Researcher: The target is a lipocalin-like domain-containing protein from Arenibacter.

Target sequence: MLYIMKQLTYVFVLFLLSCGKDEDTLPLITNELLGKWQLEATKISPGDIVENWTTVMNGPIFEFKANGSYTHNEKACGGIVNGIYSTNESVLTLRYHCENNAIETNFNMSFAEGRLILSNVGCIEECSYKYRKME

Starting minibinder: GEAVFERFRRRLREKIPDASDEDVRIHFRVERAVLRAPDRPTPLSPPQAHLEAADRVAGGNPRVREIILRLFYPR

Modelled complex:
């Protein structure tokens, strides 16, 4: 009987731990990503030792929405890009279509001093983009 | 210089452990062609730019294209 009572206690404790209603707020990286971000600098180094951020004036804007969609106002696809995004730990994945071609791009992302830094996972050398949060 | 190339070799082989010496030389030229372009690269186009540069540098070599795809889509 004591062994059976221990099993019931264990199950009851697990249920209490599983009843956390705030677990949906634990992925803080996604919450930090939401909103509008304007490109303010790039760091693209073809192997030089000195790595400095290059200022970008009037850079393109990402908007990340809570429903998993995003927009980006760049000219690569003839206009504003509309797509979907997902995050897994510190990796941001963007998916969109350009001329009926499905495109996926992956970034290491980090947040530092009110800035979003995206670095393309495929570059061996530095390919980084720094964004300022818009109001 | 030699220090830049050796750093590139180490970094490439960390991600592509089976990269040959020829793979390293070709991909060094490909990435420099992309990163030295006069146009500012956008965050949405890097895989395409690398693939296009690989076709110019290596003539559509499937090994080179395979390595680029492994770098950009590591799963």
């Amino acid at each position: 009987m004591l062994y059976i009572m221990k099993q019931l206690t264990y199950v009851f404790v697990l249920f209490l731990l599983s009843c956390g209603k705030d677990e949906d707020t634990l992925p803080l990286i996604t919450n930090e990503l939401l909103g509008k971000w304007q490109l303010e600098a790039t760091k693209i180094s073809p192997g030089d030792i000195v790595e400095n951020w290059t200022t970008v004036m009037n850079g393109p804007i990402f908007e990340f929405k809570a429903n998993g969609s995003y927009t980006h106002n760049e000219k690569a696809c003839g206009g504003i890009v509309n797509g979907i995004y997902s995050t897994n730990e510190s990796v941001l994945t963007l998916r969109y279509h350009c001329e009926n071609n499905a495109i996926e791009t992956n970034f290491n992302m980090s947040f530092a001093e009110g800035r979003l830094i995206l670095s393309n996972v495929g570059c061996i050398e530095e390919c980084s983009y720094k964004y300022r949060k818009m109001e | 210089g030699e220090a830049v190339f050796e750093r590139f070799r180490r970094r490439l082989r960390e991600k592509i452990p089976d990269a040959s010496d020829e793979d390293v030389r070709i991909h060094f030229r490909v990435e420099r062609a992309v990163l030295r372009a006069p146009d500012r690269p956008t965050p949405l186009s890097p895989p395409q730019a690398h693939l296009e540069a690989a076709d110019r540098v290596a003539g559509g070599n499937p090994r080179v294209r395979e390595i680029i795809l492994r770098l950009f889509y590591p799963r």

Modeller: The structures and binding effects discussed here, however believable, are computed rather than measured.

Researcher: What comes of changing the binder's F to H at position 8 and F to Y at position 28?

Modeller: Predicted affinity rises sharply. In helix 1, H8 keeps phenylalanine's contact with target I124 and E125 and adds a hydrogen bond to E125. In helix 2, Y28 gains a hydrogen bond to the target's P46 backbone. Either new polar group could be responsible, and both edits enter the working design.

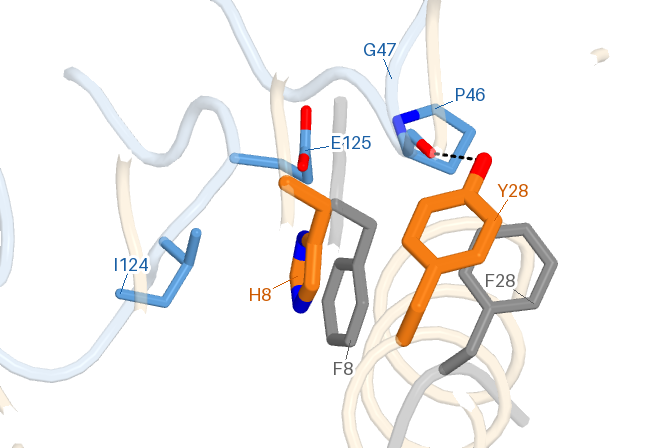
F to H at position 8 and F to Y at position 28, with old side chains gray, new ones orange, and target residues including P46, I124 and E125 blue. Each close-up shows one of several predicted models, with close polar atoms joined by dashes; the discussion ignores those that don't recur across predictions.

Researcher: From there, what about R to N at position 7 and H to T at position 8?

Modeller: The pair is predicted to weaken binding greatly. T8 still hydrogen-bonds to target E125 but no longer rests against I124. N7, shorter and neutral, loses arginine's salt bridge to target E125 and its hydrogen bond to the G47 backbone.

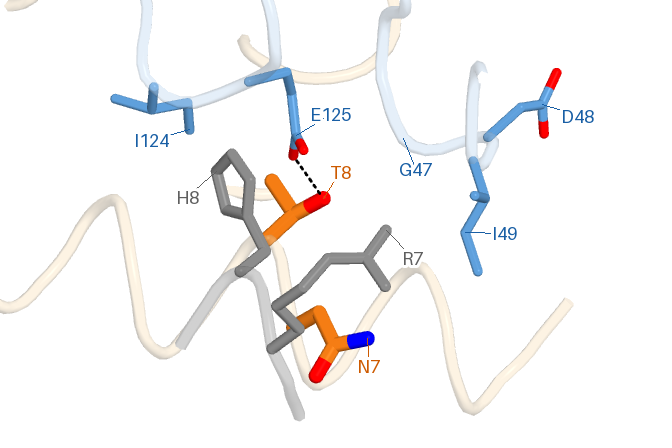
R to N at position 7 and H to T at position 8, near target G47, I124 and E125.

Researcher: And E to Y at position 31 with F to Y at position 72?

Modeller: That design badly underperforms in silico. E31, in helix 2, hydrogen-bonds to the backbone of target I124 and E125, whereas Y31 here merely touches those residues. In helix 4, Y72 loses the backbone hydrogen bond to target N106.

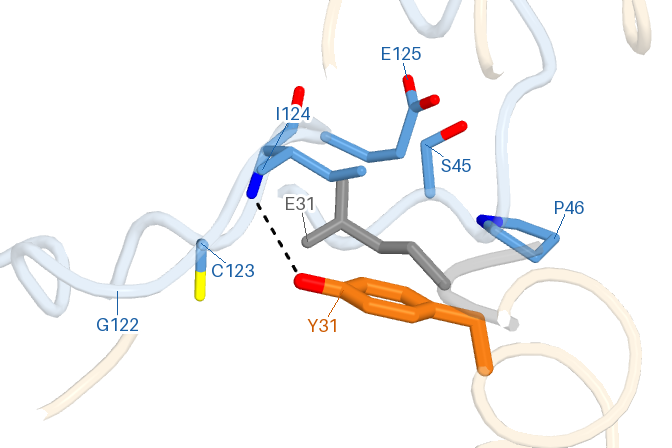
E to Y at position 31, beside target C123, I124 and E125.

Researcher: How do R to K at position 9 and K to R at position 15 fare?

Modeller: They are computed to be favorable, and both join the working design. The contacts don't explain why: in helix 1, position 9 has no stable target partner either way, and R15 hydrogen-bonds to the target's V121 backbone just as lysine does.

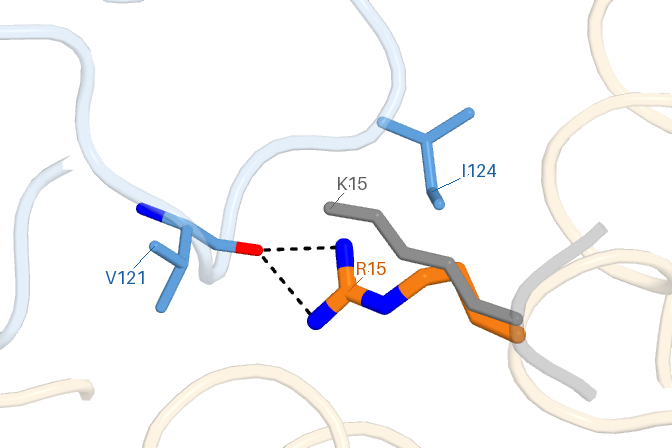
K to R at position 15, near target V121 and I124.

Researcher: What does H to F at position 8 do alone?

Modeller: Predicted affinity falls. Phenylalanine still lies against target I124 and E125 but cannot hydrogen-bond to the glutamate, which suggests that histidine's polar ring contributes to the earlier gain.

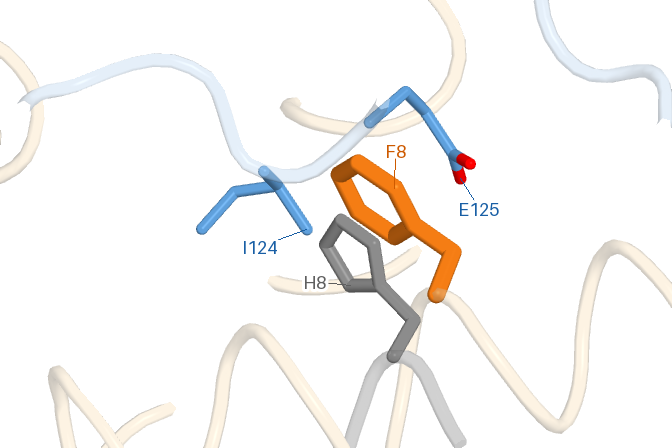
H to F at position 8, beside target I124 and E125.

Researcher: And P to I at position 74?

Modeller: It is expected to hurt. In the binder's terminal loop, proline touches target N106 and V121, while isoleucine keeps only N106. Proline's rigidity may also help position this tail.

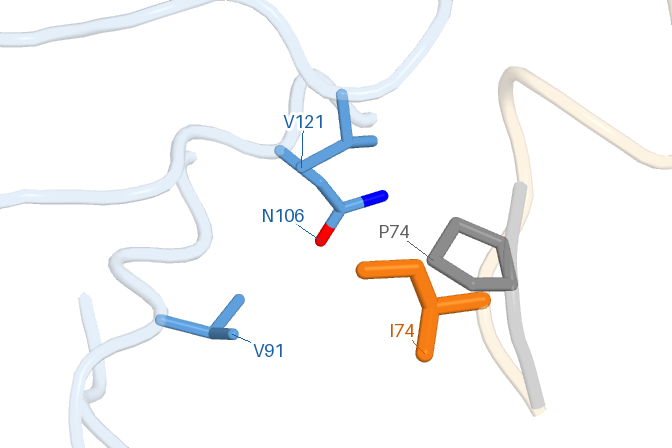
P to I at position 74, near target N106 and V121.

Researcher: What about R to L at position 32 with L to I at position 35?

Modeller: These helix 2 edits are computed to be strongly unfavorable. L32 still touches target P46 but has no charge to pair with D48. I35, which branches closer to the backbone, retains target I44, S45 and P46 but loses C127. Either loss could matter.

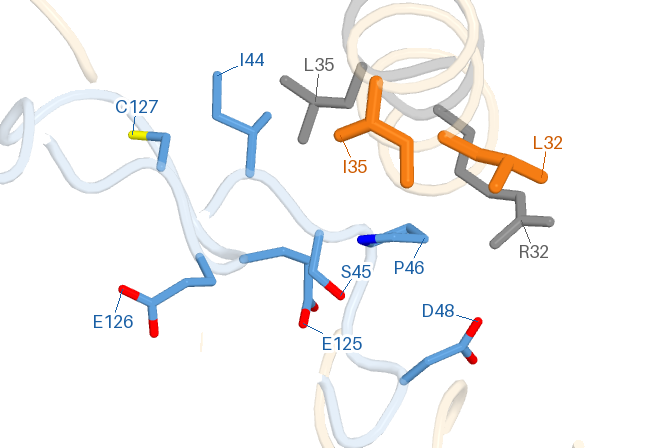
R to L at position 32 and L to I at position 35, near target P46, D48 and C127.

Researcher: Suppose we take L to N at position 35 and L to R at position 71?

Modeller: Predicted affinity drops steeply. N35 hydrogen-bonds to the target's S45 backbone but gives up P46 and C127. In helix 4, R71 loses leucine's hold on target G122 and I124, and the binder shifts position. Both sites probably suit nonpolar side chains.

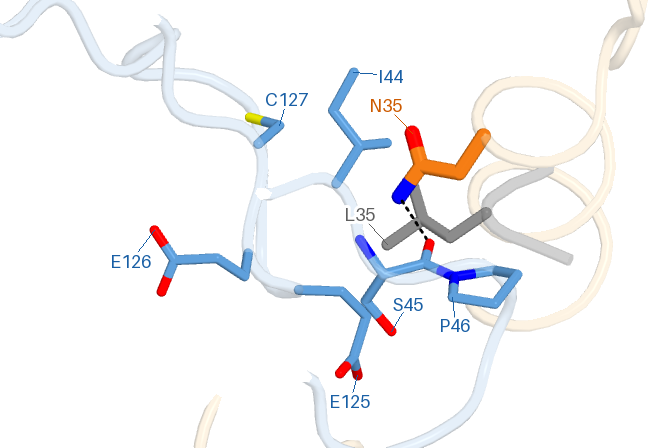
L to N at position 35, among target I44, S45, P46 and C127.

Researcher: How about H to R at position 8 and Y to K at position 73?

Modeller: The design underperforms in silico by a wide margin. R8 keeps its packing and forms a salt bridge with target E125, but K73, in the terminal loop, loses tyrosine's contact with target E104. Their separate effects are unclear.

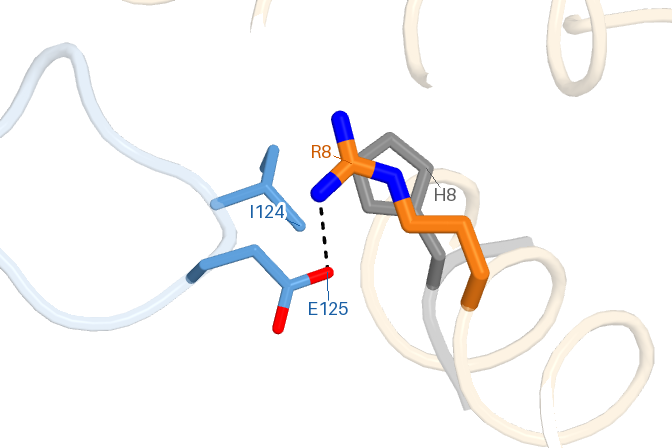
H to R at position 8, beside target I124 and E125.

Researcher: What if H to F at position 8 comes with R to L at position 40?

Modeller: Together they are expected to hurt considerably. The hydrogen bond from position 8 to target E125 disappears again. In the loop after helix 2, L40 still touches target I44 but cannot replace arginine's hydrogen bond to its backbone.

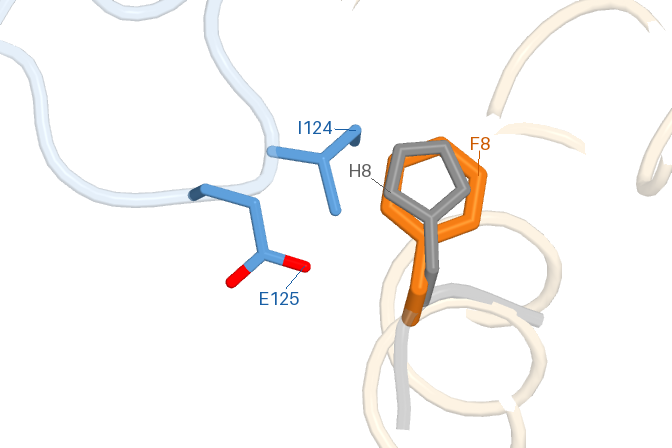
H to F at position 8, with target I124 and E125.

Researcher: In that loop, what about R to I at position 40 and P to M at position 41?

Modeller: They are predicted to weaken binding. I40 has no lasting target contact, and M41 keeps the backbone hydrogen bond to target Y129 but leaves I44. The original pair seems better at holding this loop against the target's strand.

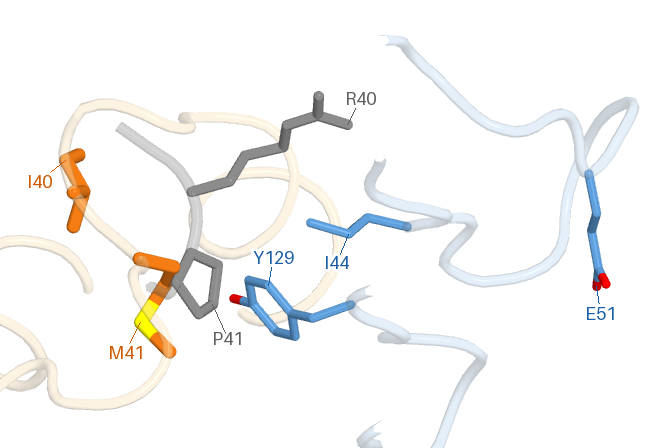
R to I at position 40 and P to M at position 41, near target I44 and Y129.

Researcher: And V to K at position 4 with E to Y at position 31?

Modeller: Predicted affinity falls a long way. The edited residues' contacts don't explain it: K4, in helix 1, adds a salt bridge to target D48, and Y31 this time preserves the backbone hydrogen bonds. The cost may lie elsewhere, as binder H8 loses its hydrogen bond to target E125, and binder R32 its salt bridge to target D48.

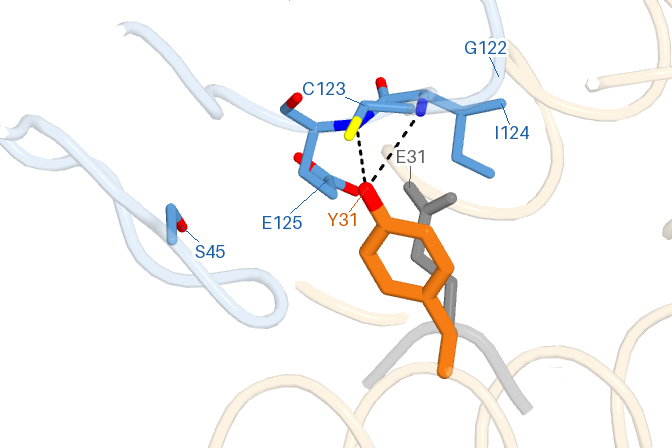
E to Y at position 31, near target C123, I124 and E125.

Researcher: What follows from R to E at position 7 and F to Y at position 72?

Modeller: The combination is computed to be highly unfavorable. Y72 keeps phenylalanine's contacts, whereas E7 loses arginine's links to target G47 and E125. Reversing a charge near an acidic residue is the likelier cause, though it isn't isolated.

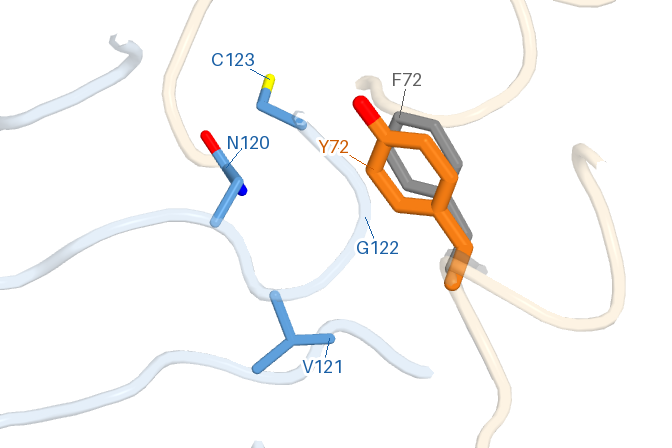
F to Y at position 72, near target N120 and G122.

Researcher: How does E to Y at position 31 fare alongside L to F at position 44?

Modeller: It is predicted to weaken binding substantially. Y31 loses target C123 and I124. In helix 3, F44 exchanges target V81 and Y96 for F107 and Y129, forfeiting the backbone hydrogen bond to Y96. The larger ring may not fit where leucine sits.

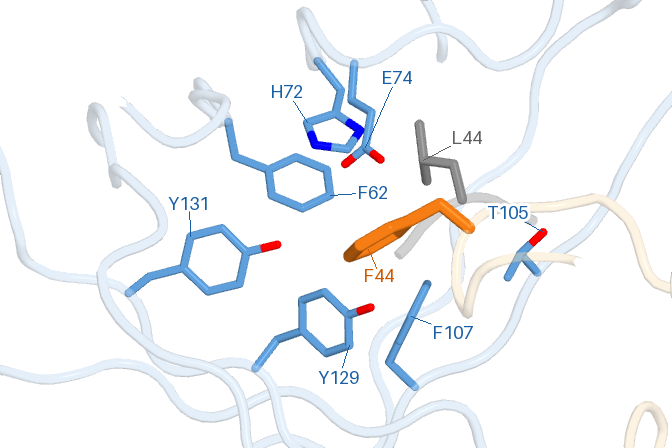
L to F at position 44, among target F62, H72, F107 and Y129.

Researcher: And E to M at position 31 with L to E at position 44?

Modeller: This design also underperforms heavily in silico. M31 keeps none of glutamate's contacts. E44 hydrogen-bonds to target Y131 but loses V81 and Y96, and placing a charge among these largely nonpolar residues is probably costly.

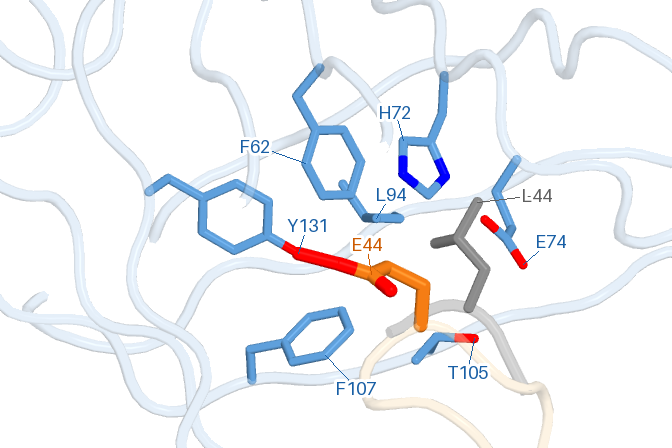
L to E at position 44, near target F62, H72 and Y131.

Researcher: What about R to K at position 11 and L to A at position 35?

Modeller: A large fall in affinity is predicted. K11, in helix 1, still touches target I124 but loses the salt bridge to E125 despite keeping the charge. A35 no longer reaches target C127. Side-chain length may matter at both positions.

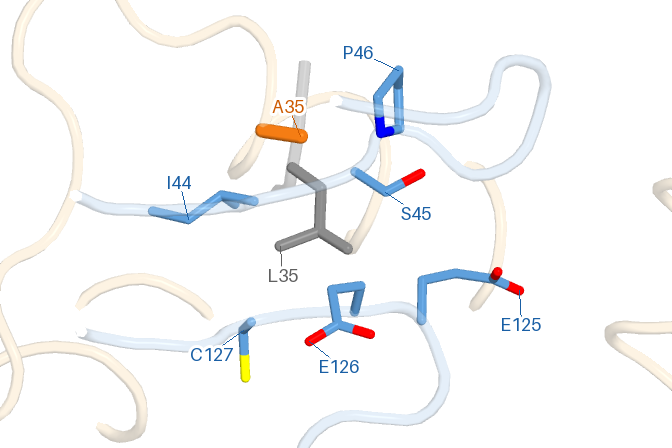
L to A at position 35, near target I44, P46 and C127.

Researcher: What happens with just H to Q at position 8?

Modeller: It is expected to hurt a great deal. Glutamine only grazes target E125 and leaves I124, while binder E31 also loses contact with target C123 and I124. Polarity alone seems insufficient, and the ring may help organize neighboring contacts.

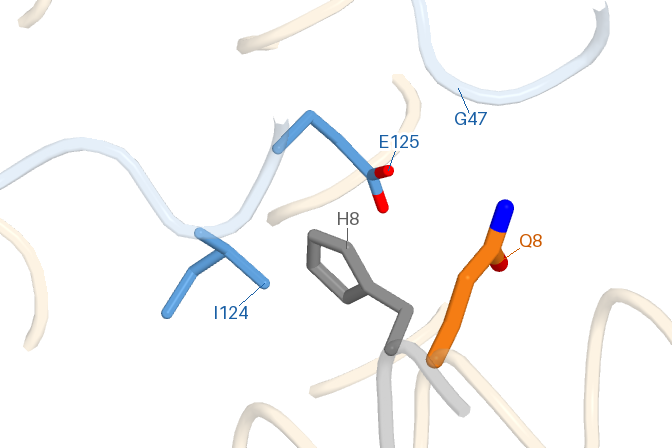
H to Q at position 8, near target G47, I124 and E125.

Researcher: And R to K at position 32 with R to N at position 36?

Modeller: The edits are computed to be unfavorable. Both helix 2 positions stay against target P46, but both lose their salt bridges to D48. Arginine's long reach and broad charged tip probably suit that aspartate better.

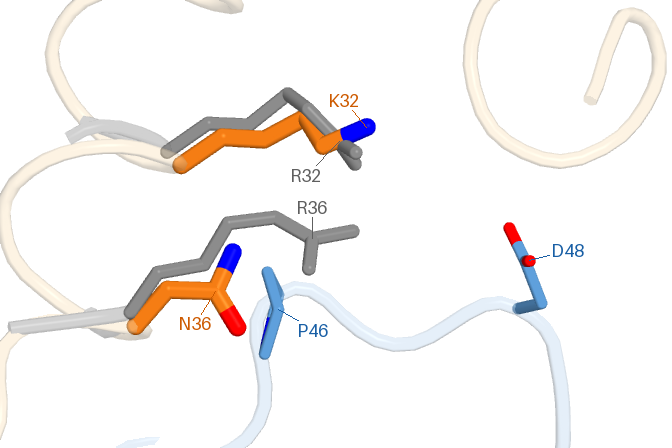
R to K at position 32 and R to N at position 36, beside target P46 and D48.

Researcher: What does P to V at position 46 of the binder do?

Modeller: It is predicted to strengthen binding, so the working design takes it. In helix 3, proline only brushes target I103, whereas valine settles against N120. Binder P43 also gains contact with target F107 and a backbone hydrogen bond to N120, although binder L44 leaves target F62. Removing proline may let this helix seat better.

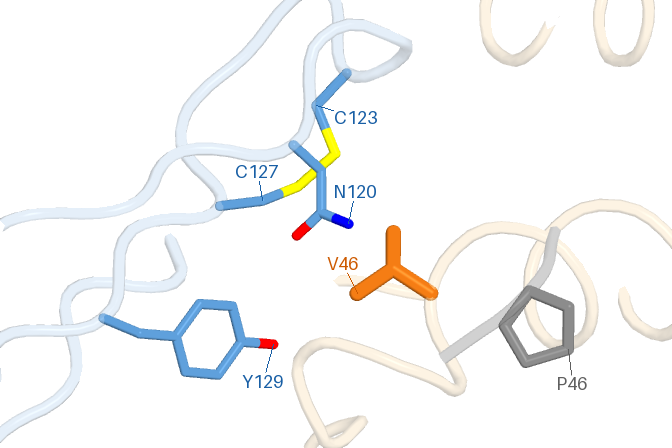
P to V at position 46, with the old binder overlaid on the new pose, near target N120 and Y129.

Researcher: Which design comes out best overall?

Modeller: This working design, which far outperforms the starting one in silico. It carries F to H at position 8, R to K at position 9, K to R at position 15, F to Y at position 28 and P to V at position 46.

Final sequence: GEAVFERHKRRLRERIPDASDEDVRIHYRVERAVLRAPDRPTPLSVPQAHLEAADRVAGGNPRVREIILRLFYPR

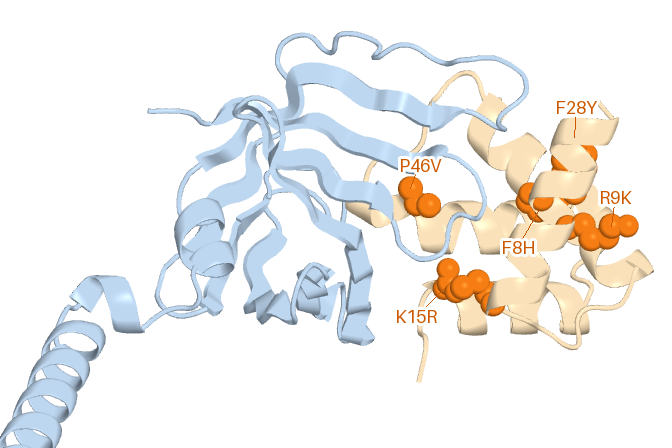
The final complex, with the target pale blue, the binder pale orange and side chains that differ from the start as orange spheres.

Researcher: So what does this target want from a binder?

Modeller: The predictions favor surrounding target I124 and E125 with both packing and polar contacts. The binder does this with histidine at position 8, arginines at 7 and 11, and leucines at 12 and 71. Glutamate at 31 hydrogen-bonds to the target's backbone there despite the nearby like charge.

Along target I44 to D48, they favor binder leucine at 35, arginines at 32 and 36 to pair with the aspartate, and arginine at 40 to reach the backbone. Elsewhere they favor leucine at 44 against target V81 and Y96, valine at 46 against target N120, and phenylalanine at 72 and proline at 74 near target N106.

Single edits support the choices at binder positions 8, 46 and 74, while the rest are inferred from paired edits or contacts. The predictions argue against replacing the interface arginines, losing either the ring or its hydrogen bond at 8, substituting tyrosine or methionine at 31, shrinking or reshaping leucine at 35, and putting charges at 44 or 71.